Biochemist: How does a small protein grip a surface where greasy side chains sit among charges of both signs? Our target is 3'-phosphatase 5'-polynucleotide kinase, and the design is a 66-residue minibinder.

The target sequence is: MSSFTRRLPPRLHQVSRDKEHSGGRVNYYLAKVEHPRREDQPPYQAECEDIISALGMTFDEGCAFKAIWRSASARTFGGGKAGHDPVYDAQKVQHYGRQMEHVARHKVLSPLEKACTLGTGE

The starting binder is: QRHYTFEEVREIARHIKAQGADSTEAMLQVARDYNNGTLPPYNPAAFDDDGDDDDFLRYLISLLRQ

The predicted pose of the binder on its target:
Amino acid sequence: MSSFTRRLPPRLHQVSRDKEHSGGRVNYYLAKVEHPRREDQPPYQAECEDIISALGMTFDEGCAFKAIWRSASARTFGGGKAGHDPVYDAQKVQHYGRQMEHVARHKVLSPLEKACTLGTGE
Amino acid sequence: QRHYTFEEVREIARHIKAQGADSTEAMLQVARDYNNGTLPPYNPAAFDDDGDDDDFLRYLISLLRQ
Repeated sequence: MSSFTRRLPPRLHQVSRDKEHSGGRVNYYLAKVEHPRREDQPPYQAECEDIISALGMTFDEGCAFKAIWRSASARTFGGGKAGHDPVYDAQKVQHYGRQMEHVARHKVLSPLEKACTLGTGE
Repeated sequence: QRHYTFEEVREIARHIKAQGADSTEAMLQVARDYNNGTLPPYNPAAFDDDGDDDDFLRYLISLLRQ
């Protein structure tokens, strides 16, 4: 057993995990930003996919971001998708991170940049 | 080897659902129509799919990357 810390109880108020959005919909992809860093920006509700879209994230980036967001939301607020498993979210982040690394390596080092990636398909 | 953003994959998936495309060929045709800008509009309010369709999106991207 690794000796790293584990074990905080889930967040409070788990009864509402069956609210009208069960099935992993809206609540765990929302975050209220209470103290925006810009002084003239009032508090606002951030939605995970709005950020993905605004940054034009790649598919792999968006999937990793969703997993991080979903995991943090479940830890902080105790709600989330029925059957949520934080190990599974971590494994998804790891998987998509490997995909991002693979793409980055092929742009900088070139095992096949010589043929496939240097083509018009980029 | 077109690079797709997450939003593009999501939008193609919504069109696939709106058309009832349930075969590989039909899904690929939706993707071609998306890339060509010839897809008909659909009612986005009929879909609330921010949830757990990650497996379908992963399947779809594997088709699109072929």

Structural biologist: It has to cover nonpolar surface while giving a partner to any charge it takes out of water. Every structure and binding verdict here comes from computation, not experiment.

Biochemist: Binder Phe6, in helix 1, lies against target Glu49, Ile52, Phe59, Gly62, Cys63 and Lys66, with a backbone hydrogen bond to Met57. Does Phe6 to Ala strengthen the hold?

Structural biologist: No, predicted binding gets weaker. The mutant has no reliable pose, probably because a methyl group cannot fill the space the ring leaves.

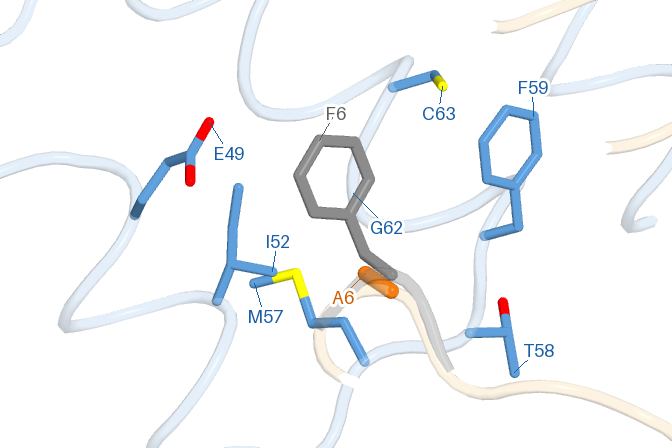
Phe6 to Ala is shown with the old side chain gray, the new one orange, and target residues, including Ile52 and Phe59, blue. Each close-up shows one of several predicted models, with close polar atoms joined by dashes; some don't hold up in repeat predictions, and the text doesn't count them.

Biochemist: Binder His3, in a loop, has no steady partner, while Arg65, in helix 3, forms a salt bridge with target Asp60. Is the effect of His3 to Tyr plus Arg65 to Asn positive, negative or null?

Structural biologist: Negative, by prediction, and the binder's placement becomes uncertain. Losing the charge that faces target Asp60 may matter, but neither substitution is isolated.

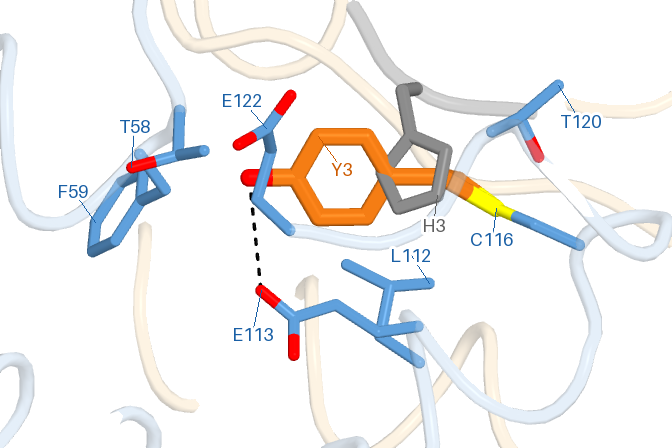
His3 to Tyr is shown with target Thr58, Phe59 and Leu112.

Biochemist: Like Phe6, binder Leu57 in helix 3 rests on target Phe59. Verdict on Phe6 to Arg with Leu57 to Phe?

Structural biologist: Detrimental, as modelled. No clear bound arrangement emerges, and either substitution could disturb the packing around that ring.

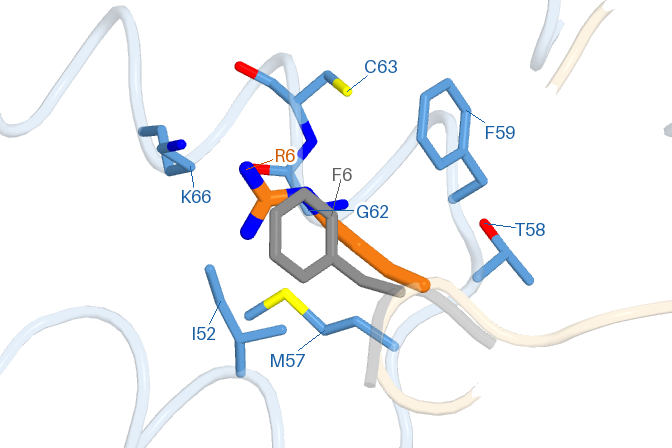
Phe6 to Arg is shown among target Ile52, Phe59 and Lys66.

Biochemist: In the binder's opening loop, Tyr4 makes a backbone hydrogen bond with target Phe59, and Thr5 grazes target Gly56 through Phe59. Does Tyr4 to Leu with Thr5 to Trp retain less affinity than the parent sequence, our best so far?

Structural biologist: Yes, it is predicted to retain less. The pose is unresolved, so it is only a guess that the new side chains displace this closely approaching backbone.

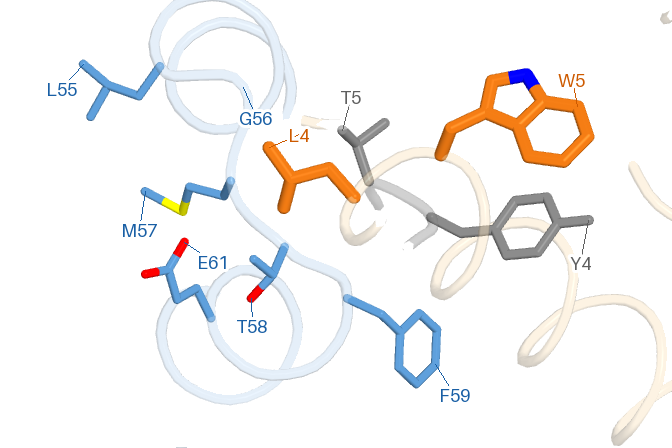
Tyr4 to Leu and Thr5 to Trp appear beside target Gly56 through Phe59.

Biochemist: Binder Val9, in helix 1, touches target Phe59, and binder loop residue Asp49 brushes target Arg25. Val9 to Phe with Asp49 to Trp: good idea or bad?

Structural biologist: Bad idea; computed binding drops. There is no trustworthy complex to inspect, though either large ring could crowd the interface.

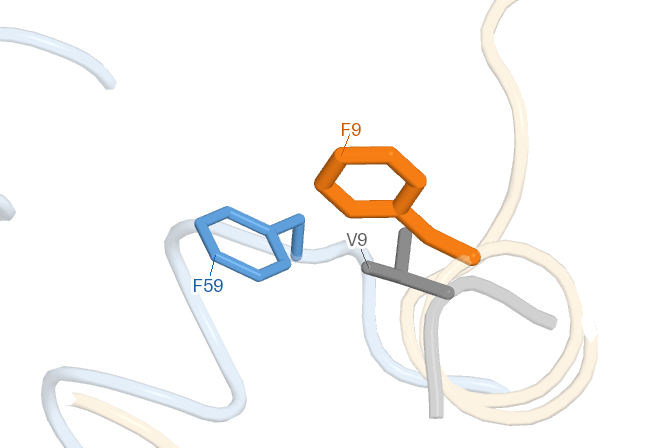
Val9 to Phe is shown beside target Phe59.

Biochemist: Should binder Phe6 to Arg alone, replacing the ring beside target Ile52 and Lys66, be considered a downgrade?

Structural biologist: Yes, a predicted downgrade, with no settled pose. Arginine would put a charge in a largely nonpolar pocket, next to the target's positive Lys66, which probably costs twice over.

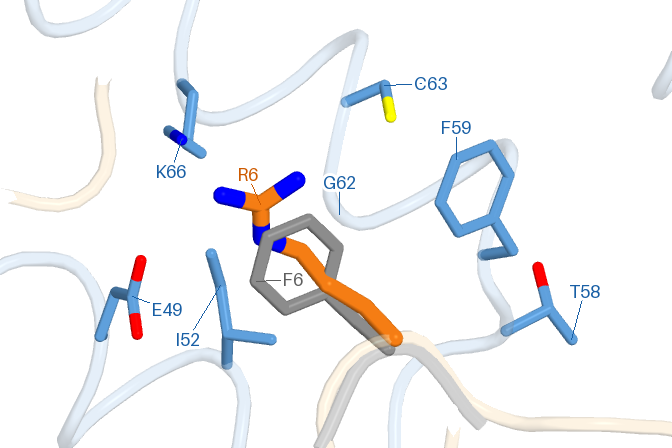
Phe6 to Arg is shown with target Glu49, Phe59 and Lys66.

Biochemist: Binder loop residue Asp52 leans on target Lys81, and binder Arg65 pairs with target Asp60. Does Asp52 to Leu with Arg65 to Phe strengthen the hold?

Structural biologist: No, modelled binding weakens, and the binder cannot be placed reliably. Both substitutions leave hydrocarbon facing a target charge, so either could be responsible.

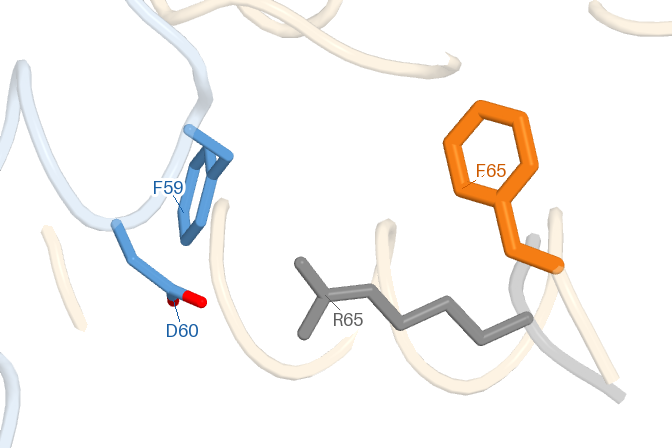
Arg65 to Phe appears near target Phe59 and Asp60.

Biochemist: Binder Phe6 to Leu puts a different hydrophobe against target Ile52 and Phe59. Is the effect positive, negative or null?

Structural biologist: Negative in the prediction, without a dependable pose. Greasiness alone seems insufficient, and the pocket may need the reach and flatness of an aromatic ring.

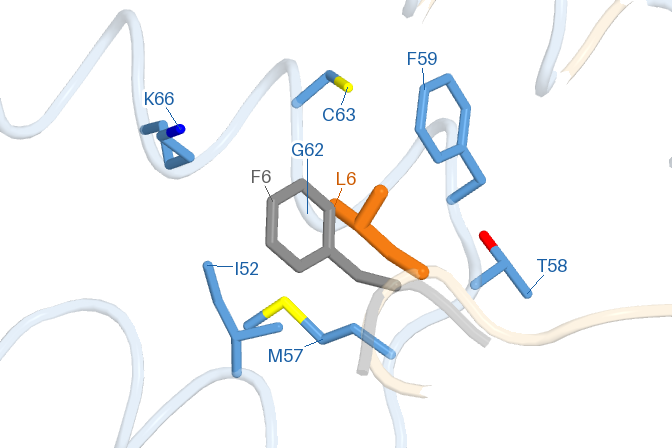
Phe6 to Leu is shown among target Ile52, Phe59 and Cys63.

Biochemist: Verdict on binder His3 to Arg with Phe6 to Arg, changing one residue with no steady contact and one that fills that pocket?

Structural biologist: Detrimental, as computed, with the geometry uncertain. Arginine at position 6 is already unfavorable alone, so this says little about position 3.

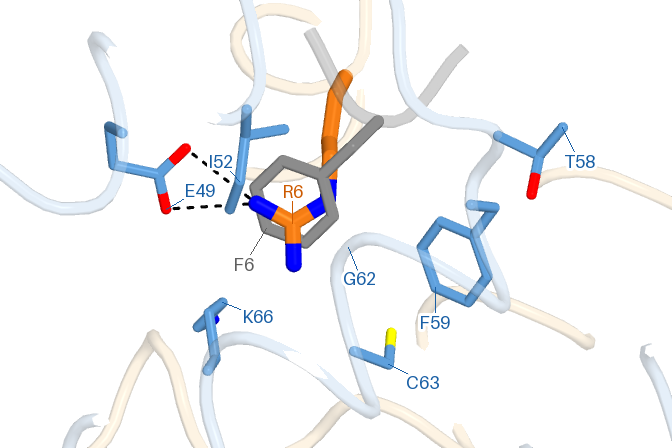
Phe6 to Arg appears with target Ile52, Gly62 and Lys66.

Biochemist: Binder Gln1 has no lasting contact either. Does Gln1 to Asn, with Phe6 to Asn in the pocket, retain less affinity than the parent sequence?

Structural biologist: Yes, it is expected to retain less, and no convincing pose appears. A small polar amide is probably a poor substitute for the ring, though the two changes are not separated.

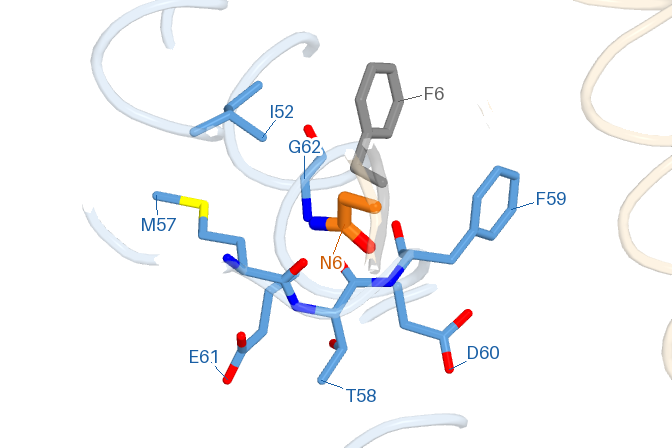
Phe6 to Asn is shown near target Ile52, Met57 and Phe59.

Biochemist: Binder loop residues Asp48 and Asp50 both skim target Arg25. Asp48 to Thr with Asp50 to Glu: good idea or bad?

Structural biologist: Neither, really. Predicted binding holds about steady. The binder shifts, its Thr48 finds no steady partner, its Glu50 grazes target Gly23 and Arg25, and its Asp52 comes off target Lys81. Such glancing contacts probably contribute little. The starting design remains the parent sequence.

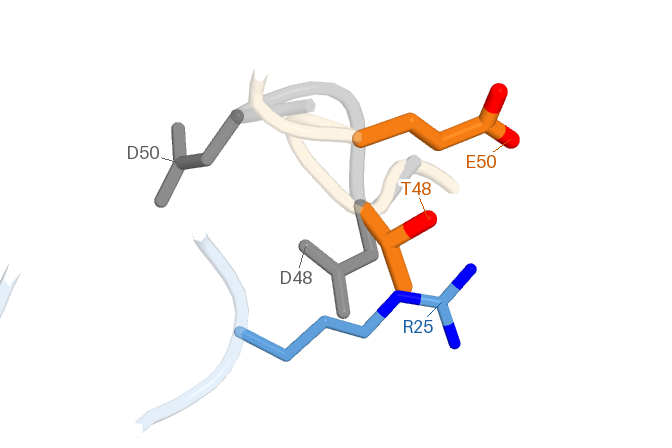
Asp48 to Thr and Asp50 to Glu are shown with target Arg25.

Biochemist: Binder Arg58, in helix 3, lies against target His95 and hydrogen-bonds to it. Should Arg58 to Glu be considered a downgrade?

Structural biologist: No, a large predicted upgrade. In a shifted pose, Glu58 forms a salt bridge with target Lys92 and both touches and hydrogen-bonds to target Tyr96, while binder Asp54 gives up its own bridge to Lys92. An acid probably suits this lysine-bearing helix better than another positive charge does. This mutant becomes the parent sequence.

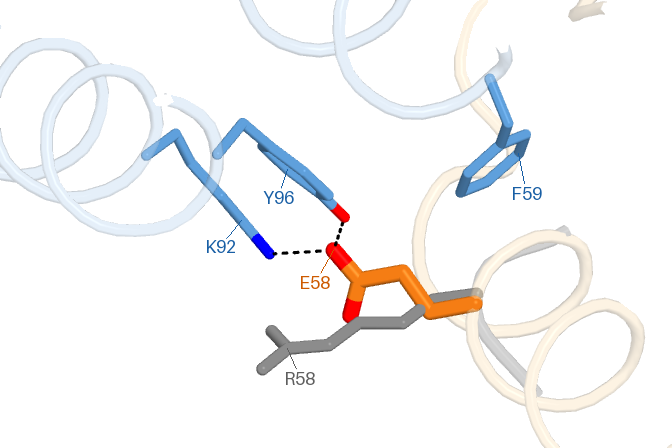
Arg58 to Glu is shown with target Phe59, Lys92 and Tyr96.

Biochemist: Binder Arg65 still pairs with target Asp60. Does Arg65 to Ile strengthen the hold?

Structural biologist: No, predicted binding gets far weaker. The pose moves and Ile65 makes no steady contact. This single substitution suggests that a long, positive side chain is valuable here, consistent with the earlier pairs containing Asn65 or Phe65.

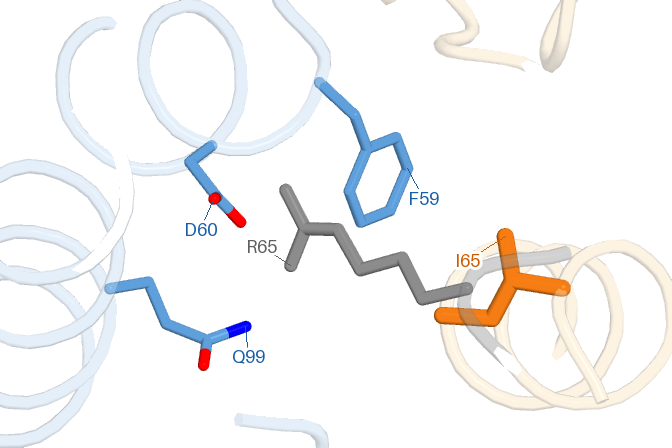
Arg65 to Ile appears with target Phe59, Asp60 and Gln99.

Biochemist: Binder Lys17, in helix 1, has no regular partner, while Ile61, in helix 3, presses on target Phe59. Is the effect of Lys17 to Ser with Ile61 to Asn positive, negative or null?

Structural biologist: Strongly negative, as modelled, with no credible pose. Asparagine may be too small and polar to cover target Phe59, but the serine could contribute too.

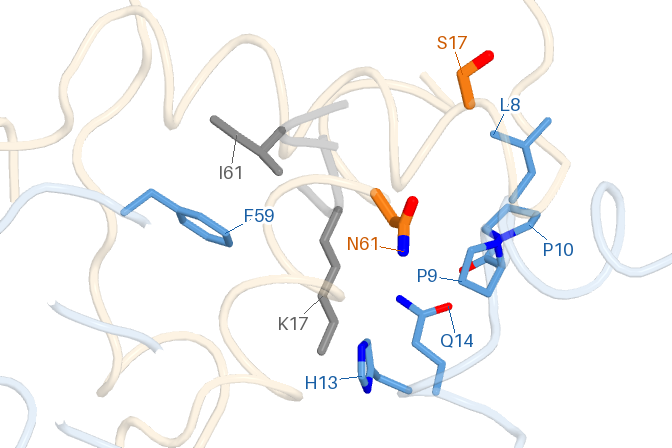
Lys17 to Ser and Ile61 to Asn appear with target Pro10, His13 and Phe59.

Biochemist: Binder Phe6 in the pocket and Ile61 both contact target Phe59. Verdict on Phe6 to Tyr with Ile61 to His?

Structural biologist: Beneficial, by prediction, so both join the parent sequence. Tyr6 keeps most of the pocket packing and the backbone bond to target Met57, and adds a hydrogen bond to target Lys66. His61 still lies on target Phe59.

As the pose adjusts, binder Arg14 pairs with target Glu49, binder Asp52 hydrogen-bonds to target Tyr29, and binder Arg10 escapes the like charge of target Lys66. The salt bridges from binder Glu58 and Arg65 are lost, so neither seems essential in this arrangement. Keeping the packing while adding polar partners may explain the gain, but neither substitution can take sole credit.

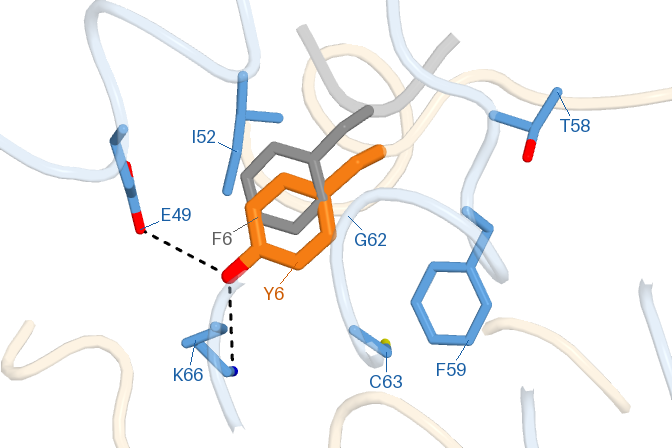
Phe6 to Tyr is shown among target Glu49, Ile52, Phe59 and Lys66.

Biochemist: Binder Phe56, in helix 3, makes no persistent target contact. Does Phe56 to Trp retain less affinity than the parent sequence?

Structural biologist: No, it is predicted to retain about the same, and is not kept. Trp56 reaches target Leu8 in a shifted pose. Binder Asp52 gains a salt bridge to target Lys81, while binder Asp49 loses a backbone hydrogen bond to target Gly24, so the changes may cancel.

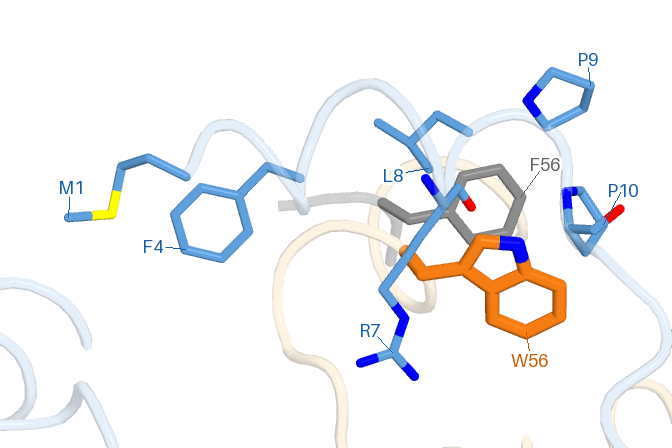
Phe56 to Trp appears with target Phe4, Arg7 and Leu8.

Biochemist: Binder Tyr59, on the same helix, also lacks a steady partner. Tyr59 to His: good idea or bad?

Structural biologist: Neither. Computed binding stays about level, and the parent sequence stands. The pose shifts and that bond to target Gly24 goes again, but His59 is no more engaged than tyrosine, which probably explains the indifference.

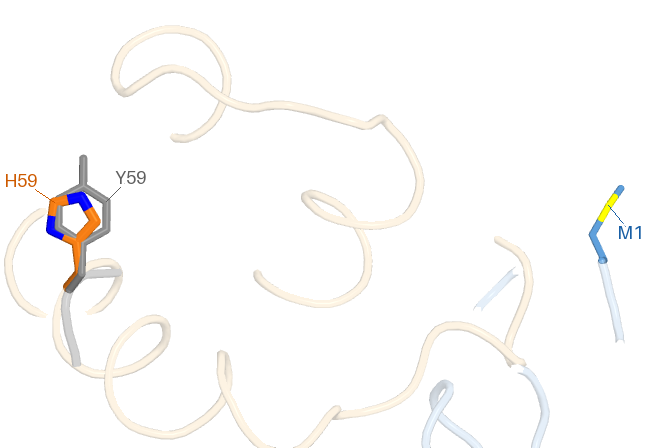
Tyr59 to His is shown with target Met1.

Biochemist: Binder Asp52 now hydrogen-bonds to target Tyr28, Tyr29 and Lys81, pairs with Arg70 and touches His84. Binder Glu58 contacts and hydrogen-bonds to target Tyr96. Should Asp52 to Phe with Glu58 to Asp be considered a downgrade?

Structural biologist: Yes, a large predicted downgrade. Phe52 merely brushes target Lys66, whereas Asp58 keeps target Tyr96 and bridges to Lys92. The binder moves, losing bonds from its Arg14, Asp49 and Asp54 to target Glu49, Gly24 and Tyr88, respectively. The dismantled polar network at position 52 is the likelier cause, although this pair cannot prove it.

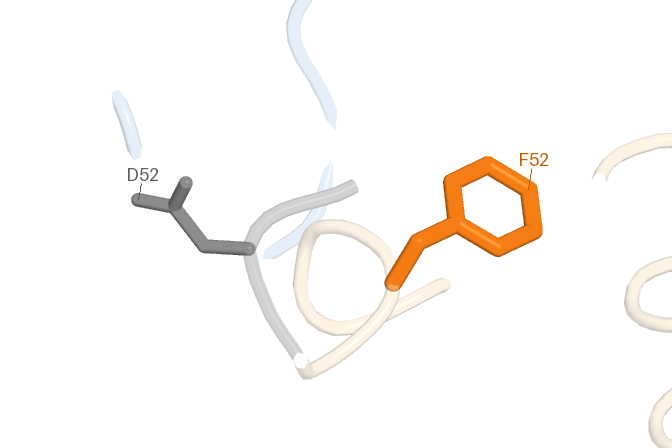
Asp52 to Phe is shown with no target residue close enough to draw.

Biochemist: Binder Glu7, in helix 1, just reaches target Ser53, and binder loop residue Phe47 skims target Ser22 and Gly23. Does Glu7 to Ser with Phe47 to Val strengthen the hold?

Structural biologist: Yes, it strengthens predicted binding, and both are kept. Ser7 only grazes target Ile52 and Ser53, and Val47 has no steady partner, so their own contacts do not explain it. Elsewhere, binder Arg10 settles against target Glu49, binder Asp50 meets target Tyr29, and binder Asp52 bridges to target Lys81, while the bond to target Gly24 is lost. The benefit may be indirect.

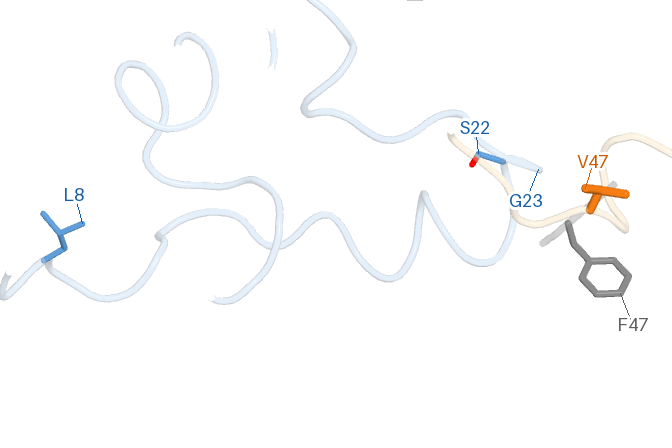
Phe47 to Val appears with target Leu8, Ser22 and Gly23.

Biochemist: Which design comes out best overall?

Structural biologist: The one carrying Phe6 to Tyr, Glu7 to Ser, Phe47 to Val, Arg58 to Glu and Ile61 to His. Its interface is modelled with confidence, and it is predicted to bind far better than the start.

Its sequence is: QRHYTYSEVREIARHIKAQGADSTEAMLQVARDYNNGTLPPYNPAAVDDDGDDDDFLEYLHSLLRQ

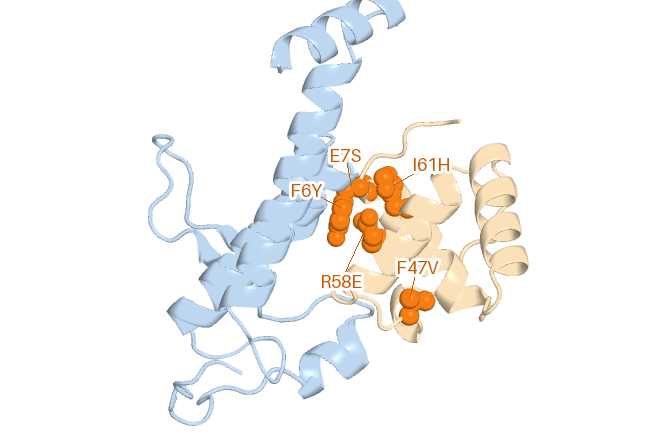
The final complex is shown with the target pale blue, the binder pale orange, and side chains that differ from the start as orange spheres.

Biochemist: So what does this target want from a binder?

Structural biologist: The predictions favor an aromatic ring at binder position 6, in the pocket lined by target Ile52, Phe59, Gly62 and Cys63. Tyrosine there can also hydrogen-bond to target Lys66. Binder Val9, Leu57 and His61 complete the cover over target Phe59.

Around that core, they favor complementary charges. Binder Arg10 and Arg14 face target Glu49, while an acidic stretch meets the target's basic residues: binder Asp50 pairs with target Lys19, Asp52 with target Arg70 and Lys81, Asp54 with target Lys66 and Arg70, and Asp55 with target Lys92. Acids also accept hydrogen bonds from target tyrosines, as binder Glu58 does from Tyr96, and replacing arginine with that glutamate is the clearest single gain.

They disfavor small, aliphatic or positive side chains at binder position 6, and replacing Arg65, even though its salt bridge is absent from the final model. On the weaker evidence of paired substitutions, they also disfavor asparagine at position 61 and hydrophobic side chains at position 52, where the target offers charges and hydroxyl groups suited to a carboxylate.